Side-chain changes in a minibinder against a YqcC-like protein

The target is a YqcC-like domain-containing protein from Alteromonas, and the sequence used may represent a single domain of it.

Target sequence: MSSVYEFELQLDALEHAIKQCGVWPTVKPSQLALASQQPFAVDTMDFVSWLVFIFLKKCRALVAQKQLPPPMEVAPAAQVALSSCEKAIIEILISLDALTHGLSPTTGKE

The site combines helical and loop surfaces, which a 76-residue minibinder meets with its second and third helices and its C-terminal tail.

Starting binder: STLFEQLEDALDELRNSTAPEEERYRMWLAAIQITLDIREDIERRGGGSARGIREKRYLRRLRKELLALAPKAALQ

A model of the two together, with the target as the first chain:
Amino acid sequence: MSSVYEFELQLDALEHAIKQCGVWPTVKPSQLALASQQPFAVDTMDFVSWLVFIFLKKCRALVAQKQLPPPMEVAPAAQVALSSCEKAIIEILISLDALTHGLSPTTGKE
Amino acid sequence: STLFEQLEDALDELRNSTAPEEERYRMWLAAIQITLDIREDIERRGGGSARGIREKRYLRRLRKELLALAPKAALQ
Repeated sequence: MSSVYEFELQLDALEHAIKQCGVWPTVKPSQLALASQQPFAVDTMDFVSWLVFIFLKKCRALVAQKQLPPPMEVAPAAQVALSSCEKAIIEILISLDALTHGLSPTTGKE
Repeated sequence: STLFEQLEDALDELRNSTAPEEERYRMWLAAIQITLDIREDIERRGGGSARGIREKRYLRRLRKELLALAPKAALQ
């Protein structure tokens, strides 16, 4: 099973988890908000809006070209930005981060 | 010093650091952990009190700054 294929499965799981937690955004950010130059667009939108409208879109575009993102560390940001009731989202982000580092999704380490 | 003072110091260090990105990432992770410790401490002390609400609001502001200081390697 290729790492791009595993990454795509985890993106699907992430989208599902956001919907299951009931936190899927009801309003799309403005074009100005989407153009944020801050990490996680932290100045213009909440973390879940960044996940849905920036992160997921970017990751799926890369996967469509059979690529992974460069090594990334999104899960630590999610830990502080999300509450404990969104634990499934954080766990999936840990797996996604690990895959961009060439690691197993379940260990989060090399 | 208090956990809030520790987080404030960690943020000051990150803002002023010229360290390589790998070291900055380690510093950022340490500040993440202090933030989580503060959140747990607030909930343990009854986070619905007037003090707890004020502390959560202040923590939210510090968290926003922490996220803005994320190393570029974290978001490539």

Helix 2 initially lies along the target stretch from Glu73 to Leu82, helix 3 spans target Phe40, Val42, Ala77 and Val80, and the tail reaches target Pro39 and Trp50. All structures and binding effects described here are computed, not measured. Each variant is made from the best design so far.

The first mutation, I32V, shortens a helix 2 side chain that rests on target Val80. Against the starting design, predicted binding is worse. Valine still reaches Val80, but binder Thr35 and Leu36 no longer do, and binder Arg39 loses its hydrogen bond to the target Leu82 backbone. The smaller residue may change how the helix sits.

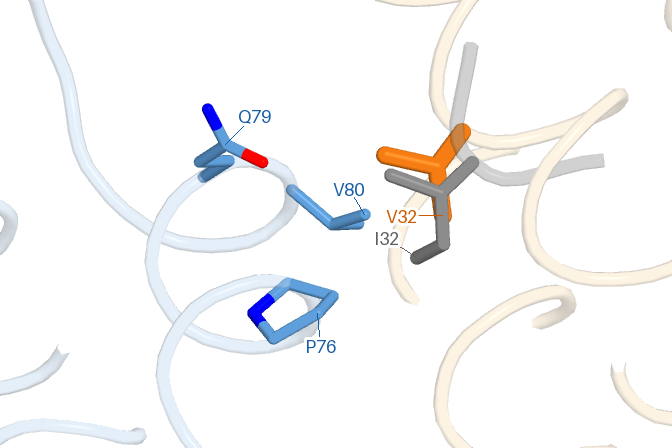
I32V, with the old side chain in gray, the new one in orange, and target Pro76, Gln79 and Val80 in blue. In every panel, a dashed line is a polar contact in that particular model; the text goes by what most predictions agree on, which may be fewer bonds.

L75F replaces a tail leucine that touches target Pro39, Phe40 and Trp50. With it, the binder is predicted to grip the target better, and the mutation is carried forward. The ring keeps Trp50 and trades the other partners for target Phe55, Lys58, Met72 and Val74, while the backbone of binder Gln76 gains a hydrogen bond to Lys58. A larger, aromatic side chain probably fills this mostly nonpolar pocket more fully.

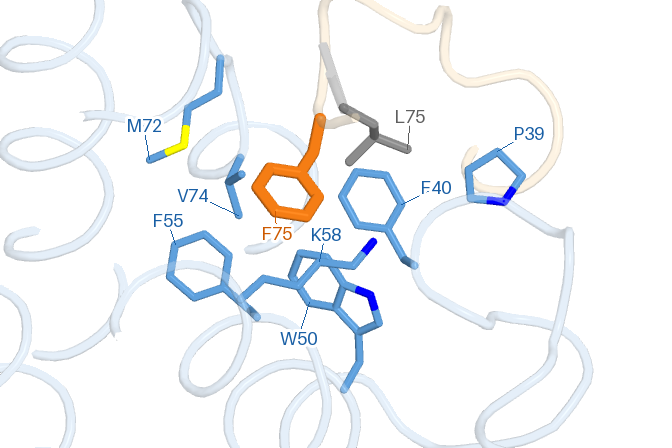
L75F among target Pro39, Phe40, Trp50, Phe55, Lys58, Met72 and Val74.

K64G removes a helix 3 side chain that lies against target Val42. According to the prediction, this variant binds far worse than the best design so far. Glycine hardly reaches Val42, binder Leu67 leaves target Phe40, and binder Arg39 loses its bond to the target Val80 backbone. Lysine's hydrocarbon stem probably supplies useful packing, and glycine may also loosen the helix.

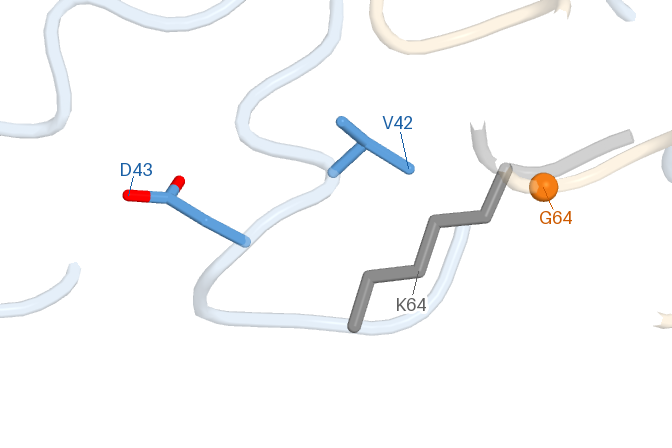
K64G beside target Val42 and Asp43.

K64L puts leucine in place of the same lysine on target Val42. The computed effect on target engagement is a large reduction. Leucine only grazes Val42, and target Val80 loses its packing with binder Thr35 and Leu36 and its bond to Arg39. Nonpolar character alone apparently cannot replace a side chain that reaches its partner.

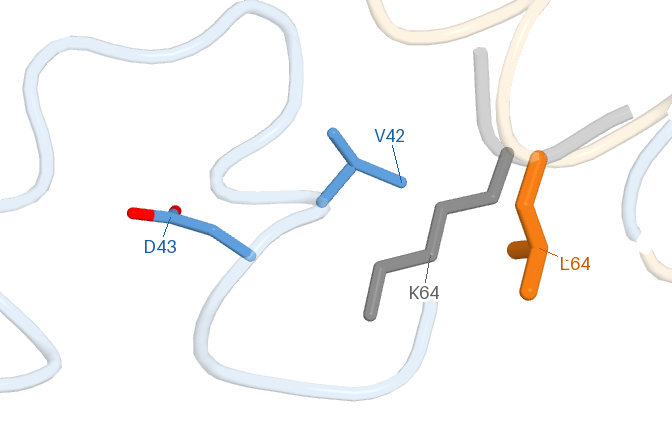
K64L beside target Val42 and Asp43.

I32Q introduces an amide where isoleucine now touches target Pro76 and Val80. Compared with the best design so far, predicted binding is far worse. Glutamine keeps those contacts and hydrogen-bonds to target Gln79 and the Pro76 backbone, but binder Thr35 and Leu36 lose their packing. The new bonds probably fail to repay that loss and the cost of burying a polar group.

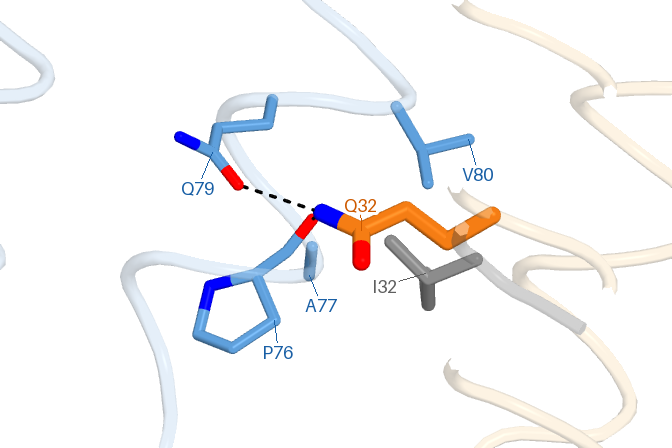
I32Q near target Pro76, Ala77, Gln79 and Val80.

I32V is next made alongside Phe75, trimming the isoleucine on target Pro76 and Val80. With this mutation, the binder is again expected to grip less well. Valine holds only Val80, which loses its packing with binder Thr35 and Leu36 and its bond to Arg39. As before, the disturbance seems to spread along helix 2.

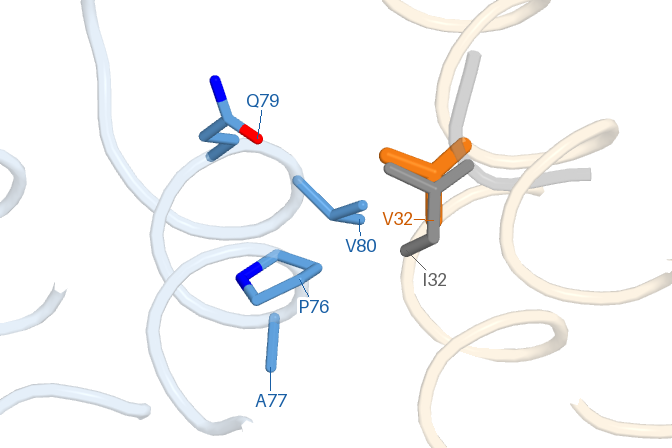
I32V near target Pro76, Ala77, Gln79 and Val80.

A68H enlarges a helix 3 alanine that just brushes target Gln38, Pro39 and Val42. The prediction has this variant binding far worse than the best design so far. Histidine settles against Val42, but target Val80 loses the binder's Leu36 contact and Arg39 hydrogen bond. Bulk at this edge may tilt the binder away from the other side of the site.

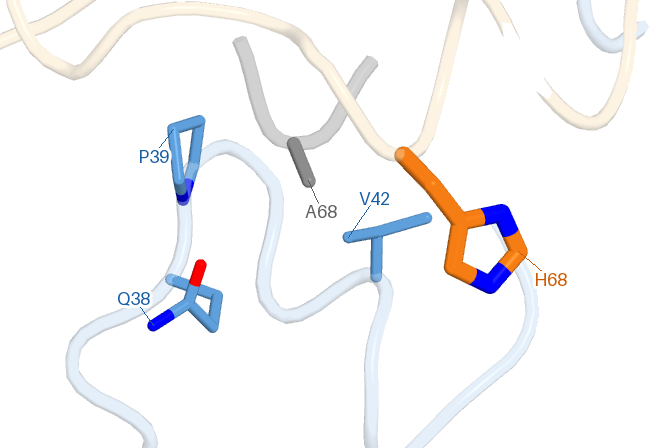
A68H facing target Gln38, Pro39 and Val42.

Q76G strips the side chain from the binder's terminal residue, whose backbone bonds to target Lys58. Modelled engagement is comparable to that of the best design so far, and Gln76 stays. The hydrogen bond survives while nearby tail contacts rearrange, which suggests that the side chain contributes little.

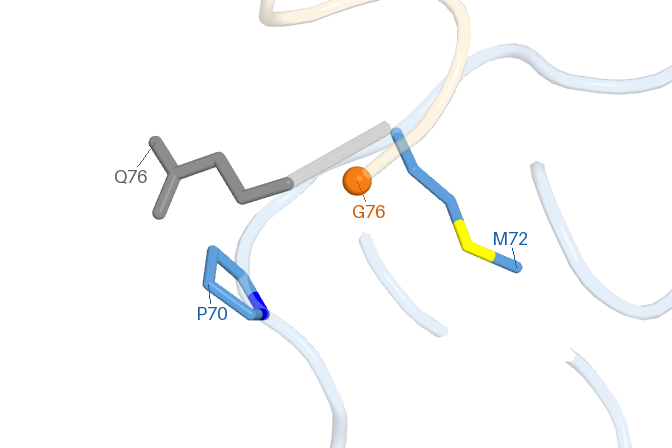
Q76G near target Pro70 and Met72.

T2S changes a residue in the binder's N-terminal loop that has no lasting contact with the target. Against the best design so far, predicted binding is about equivalent, and Thr2 stays. Serine likewise finds no partner, as expected away from the interface.

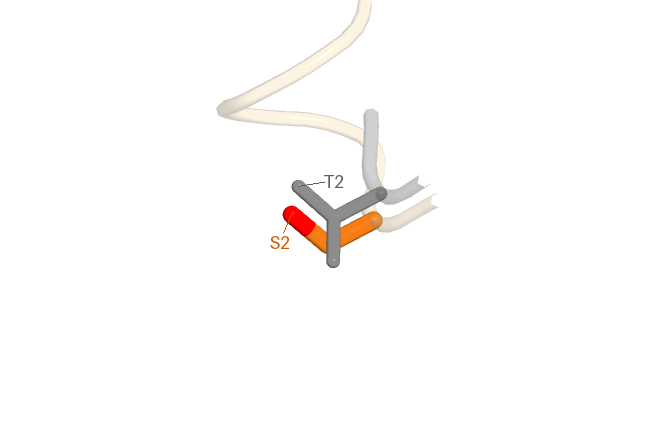
T2S, with no target residue close enough to be drawn.

L67F places a ring where a helix 3 leucine sits among target Phe40, Val42, Ala77 and Val80. With it, the binder's predicted grip is far weaker. No reliable bound arrangement emerges, so new contacts cannot be assigned. The hollow that accepts leucine may be too tight for phenylalanine.

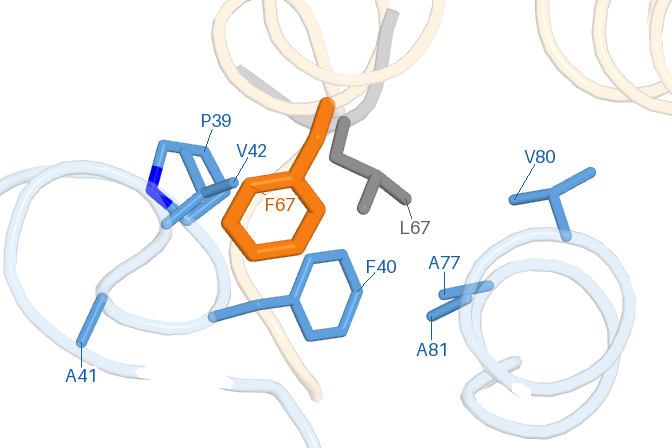
L67F laid onto the earlier design's pose, with target Phe40, Val42, Ala77 and Val80 among the residues drawn.

A68R puts a long, charged side chain in place of the alanine skimming target Gln38, Pro39 and Val42. According to the prediction, it binds worse than the best design so far. Arginine lies against Gln38 and Val42, but binder Leu36 leaves target Val80. As with histidine, added contact here seems to cost packing elsewhere.

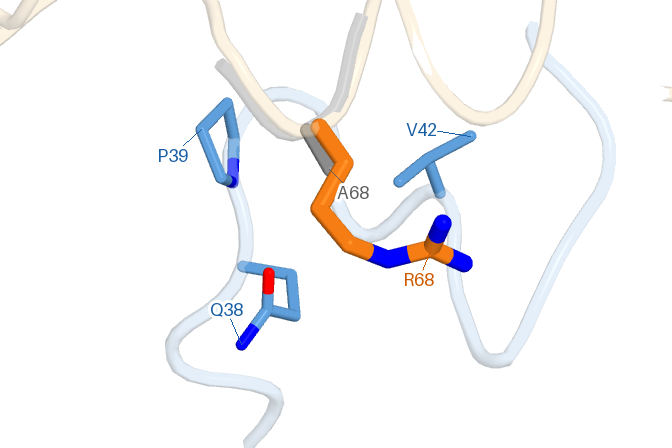
A68R facing target Gln38, Pro39 and Val42.

R63I replaces a helix 3 arginine that touches target Val80 and hydrogen-bonds to its backbone. Computed engagement improves, and the mutation joins L75F in the best design so far. Isoleucine keeps the packing without the bond. Binder Ala73 gains a backbone bond with target Glu73, although binder Leu67 leaves Val80 and Gln76 loses its bond to target Lys58. A compact nonpolar residue may suit the valine surface better than a partly buried charge.

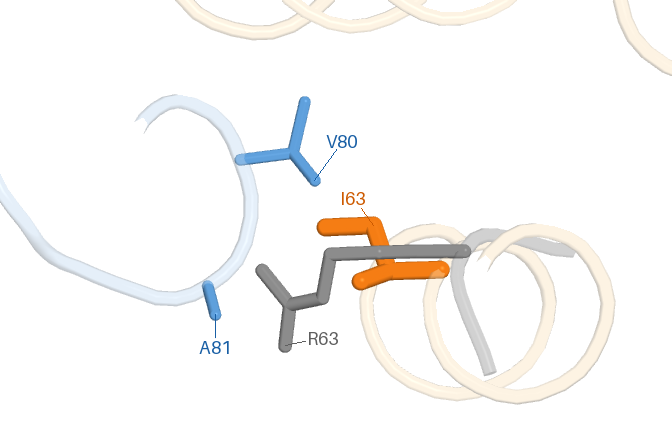
R63I beside target Val80 and Ala81.

I32Y substitutes tyrosine for the isoleucine on target Pro76 and Val80. Relative to the best design so far, predicted binding is far worse. Tyrosine keeps both partners and adds packing and a hydrogen bond with target Gln79, but binder Leu36 loses Gln79 and Val80. The ring probably crowds out its neighbor one helical turn away.

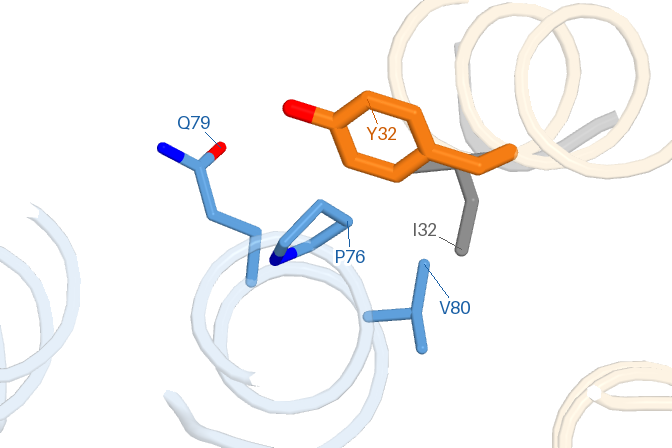
I32Y near target Pro76, Gln79 and Val80.

Y25H and I32V are made together in helix 2, where tyrosine touches and hydrogen-bonds to target Glu73 and isoleucine rests on target Pro76 and Val80. With the pair, the binder is predicted to grip better, and both are carried forward. Histidine keeps the bond but not the packing, binder Leu29 now touches Glu73, and valine holds both Pro76 and Val80. This time binder Thr35 and Leu36 stay on Val80. Neither mutation can be credited alone, and valine's different showing could reflect His25, the earlier R63I, or both.

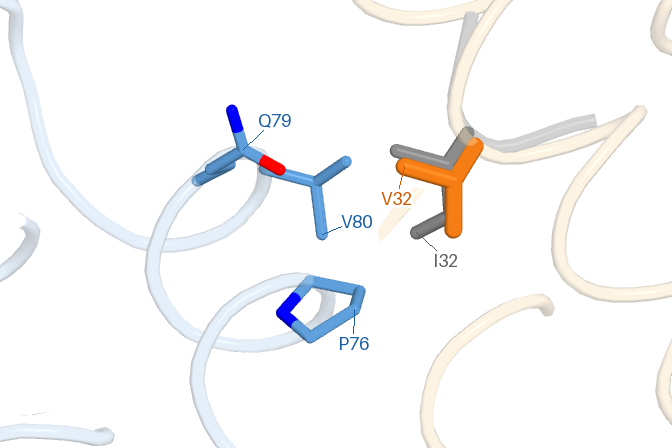
I32V near target Pro76, Gln79 and Val80.

K64D and L67N together alter helix 3, where lysine touches target Val42 and leucine contacts target Phe40, Val42, Ala77 and, once more, Val80. Modelled engagement falls far below that of the best design so far. Aspartate still meets Val42, while asparagine bonds to the Ala77 backbone but loses both valines. A polar residue in this nonpolar hollow is a plausible cause, though the new negative charge may also contribute.

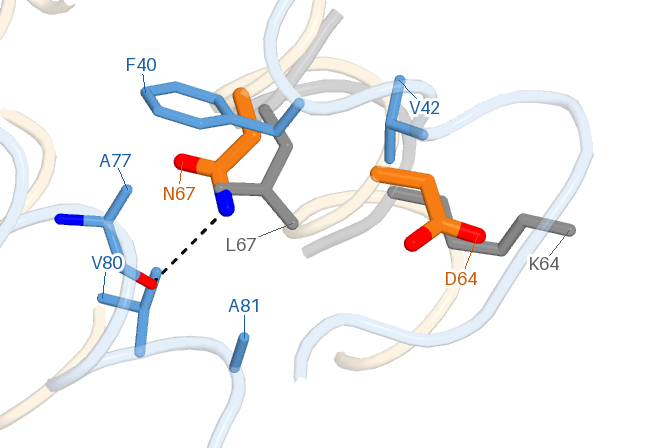
L67N and K64D with target Phe40, Val42, Ala77, Val80 and Ala81.

H25S shortens the helix 2 residue that hydrogen-bonds to target Glu73. Against the best design so far, predicted binding is about the same, and His25 stays. Serine makes no persistent contact, so this side-chain bond appears dispensable.

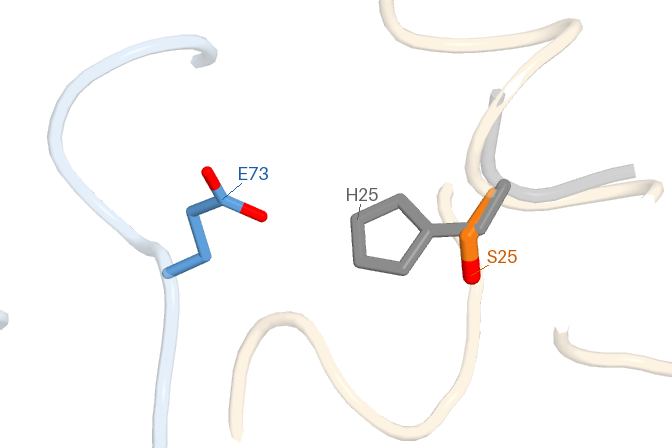
H25S near target Glu73.

K64I puts a branched nonpolar residue in place of the helix 3 lysine on target Val42. With it, the binder is expected to grip about equally well, and Lys64 stays. Isoleucine maintains the Val42 packing that glycine and leucine largely lost. That contact may matter more than the positive charge, although the earlier variants were made in a different background.

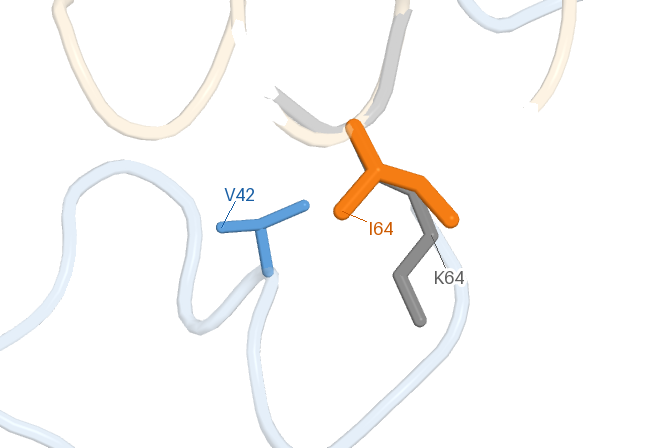
K64I beside target Val42.

The best design overall carries Y25H, I32V, R63I and L75F, and is predicted to bind far better than the starting design.

Final binder: STLFEQLEDALDELRNSTAPEEERHRMWLAAVQITLDIREDIERRGGGSARGIREKRYLRRLIKELLALAPKAAFQ

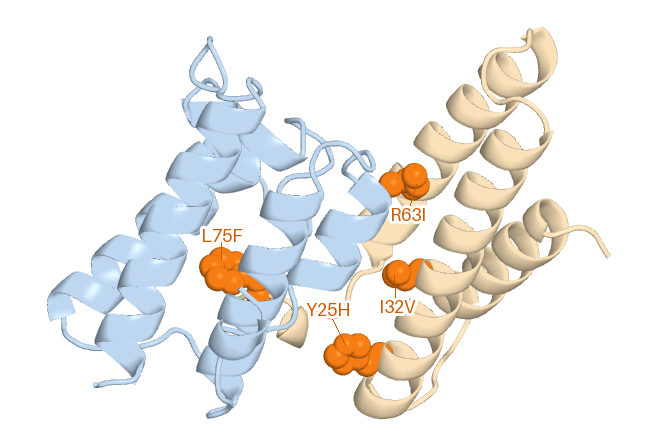
The whole final complex, with the target in pale blue, the binder in pale orange and the side chains that differ from the start as orange spheres.

For this target, the predictions favor well-fitted nonpolar packing. They favor phenylalanine at binder position 75, in the pocket around target Trp50 and Phe55, leucine at 67, between target Phe40, Val42, Ala77 and Val80, and isoleucine at 63, against Val80. Binder position 64 appears to need a side chain that reaches Val42, and position 32 a compact aliphatic one, with the choice of isoleucine or valine depending on the surrounding sequence. The favored designs also keep binder Thr35 and Leu36 on Val80 and Arg39 bonded to the nearby target backbone, though these positions are not themselves varied.

The predictions disfavor large residues at binder position 68, glutamine or tyrosine at 32, glycine or leucine at 64, phenylalanine at 67, and the pairing of Asp64 with Asn67. Above all, they favor preserving the fit around target Val80 over adding hydrogen bonds at its expense.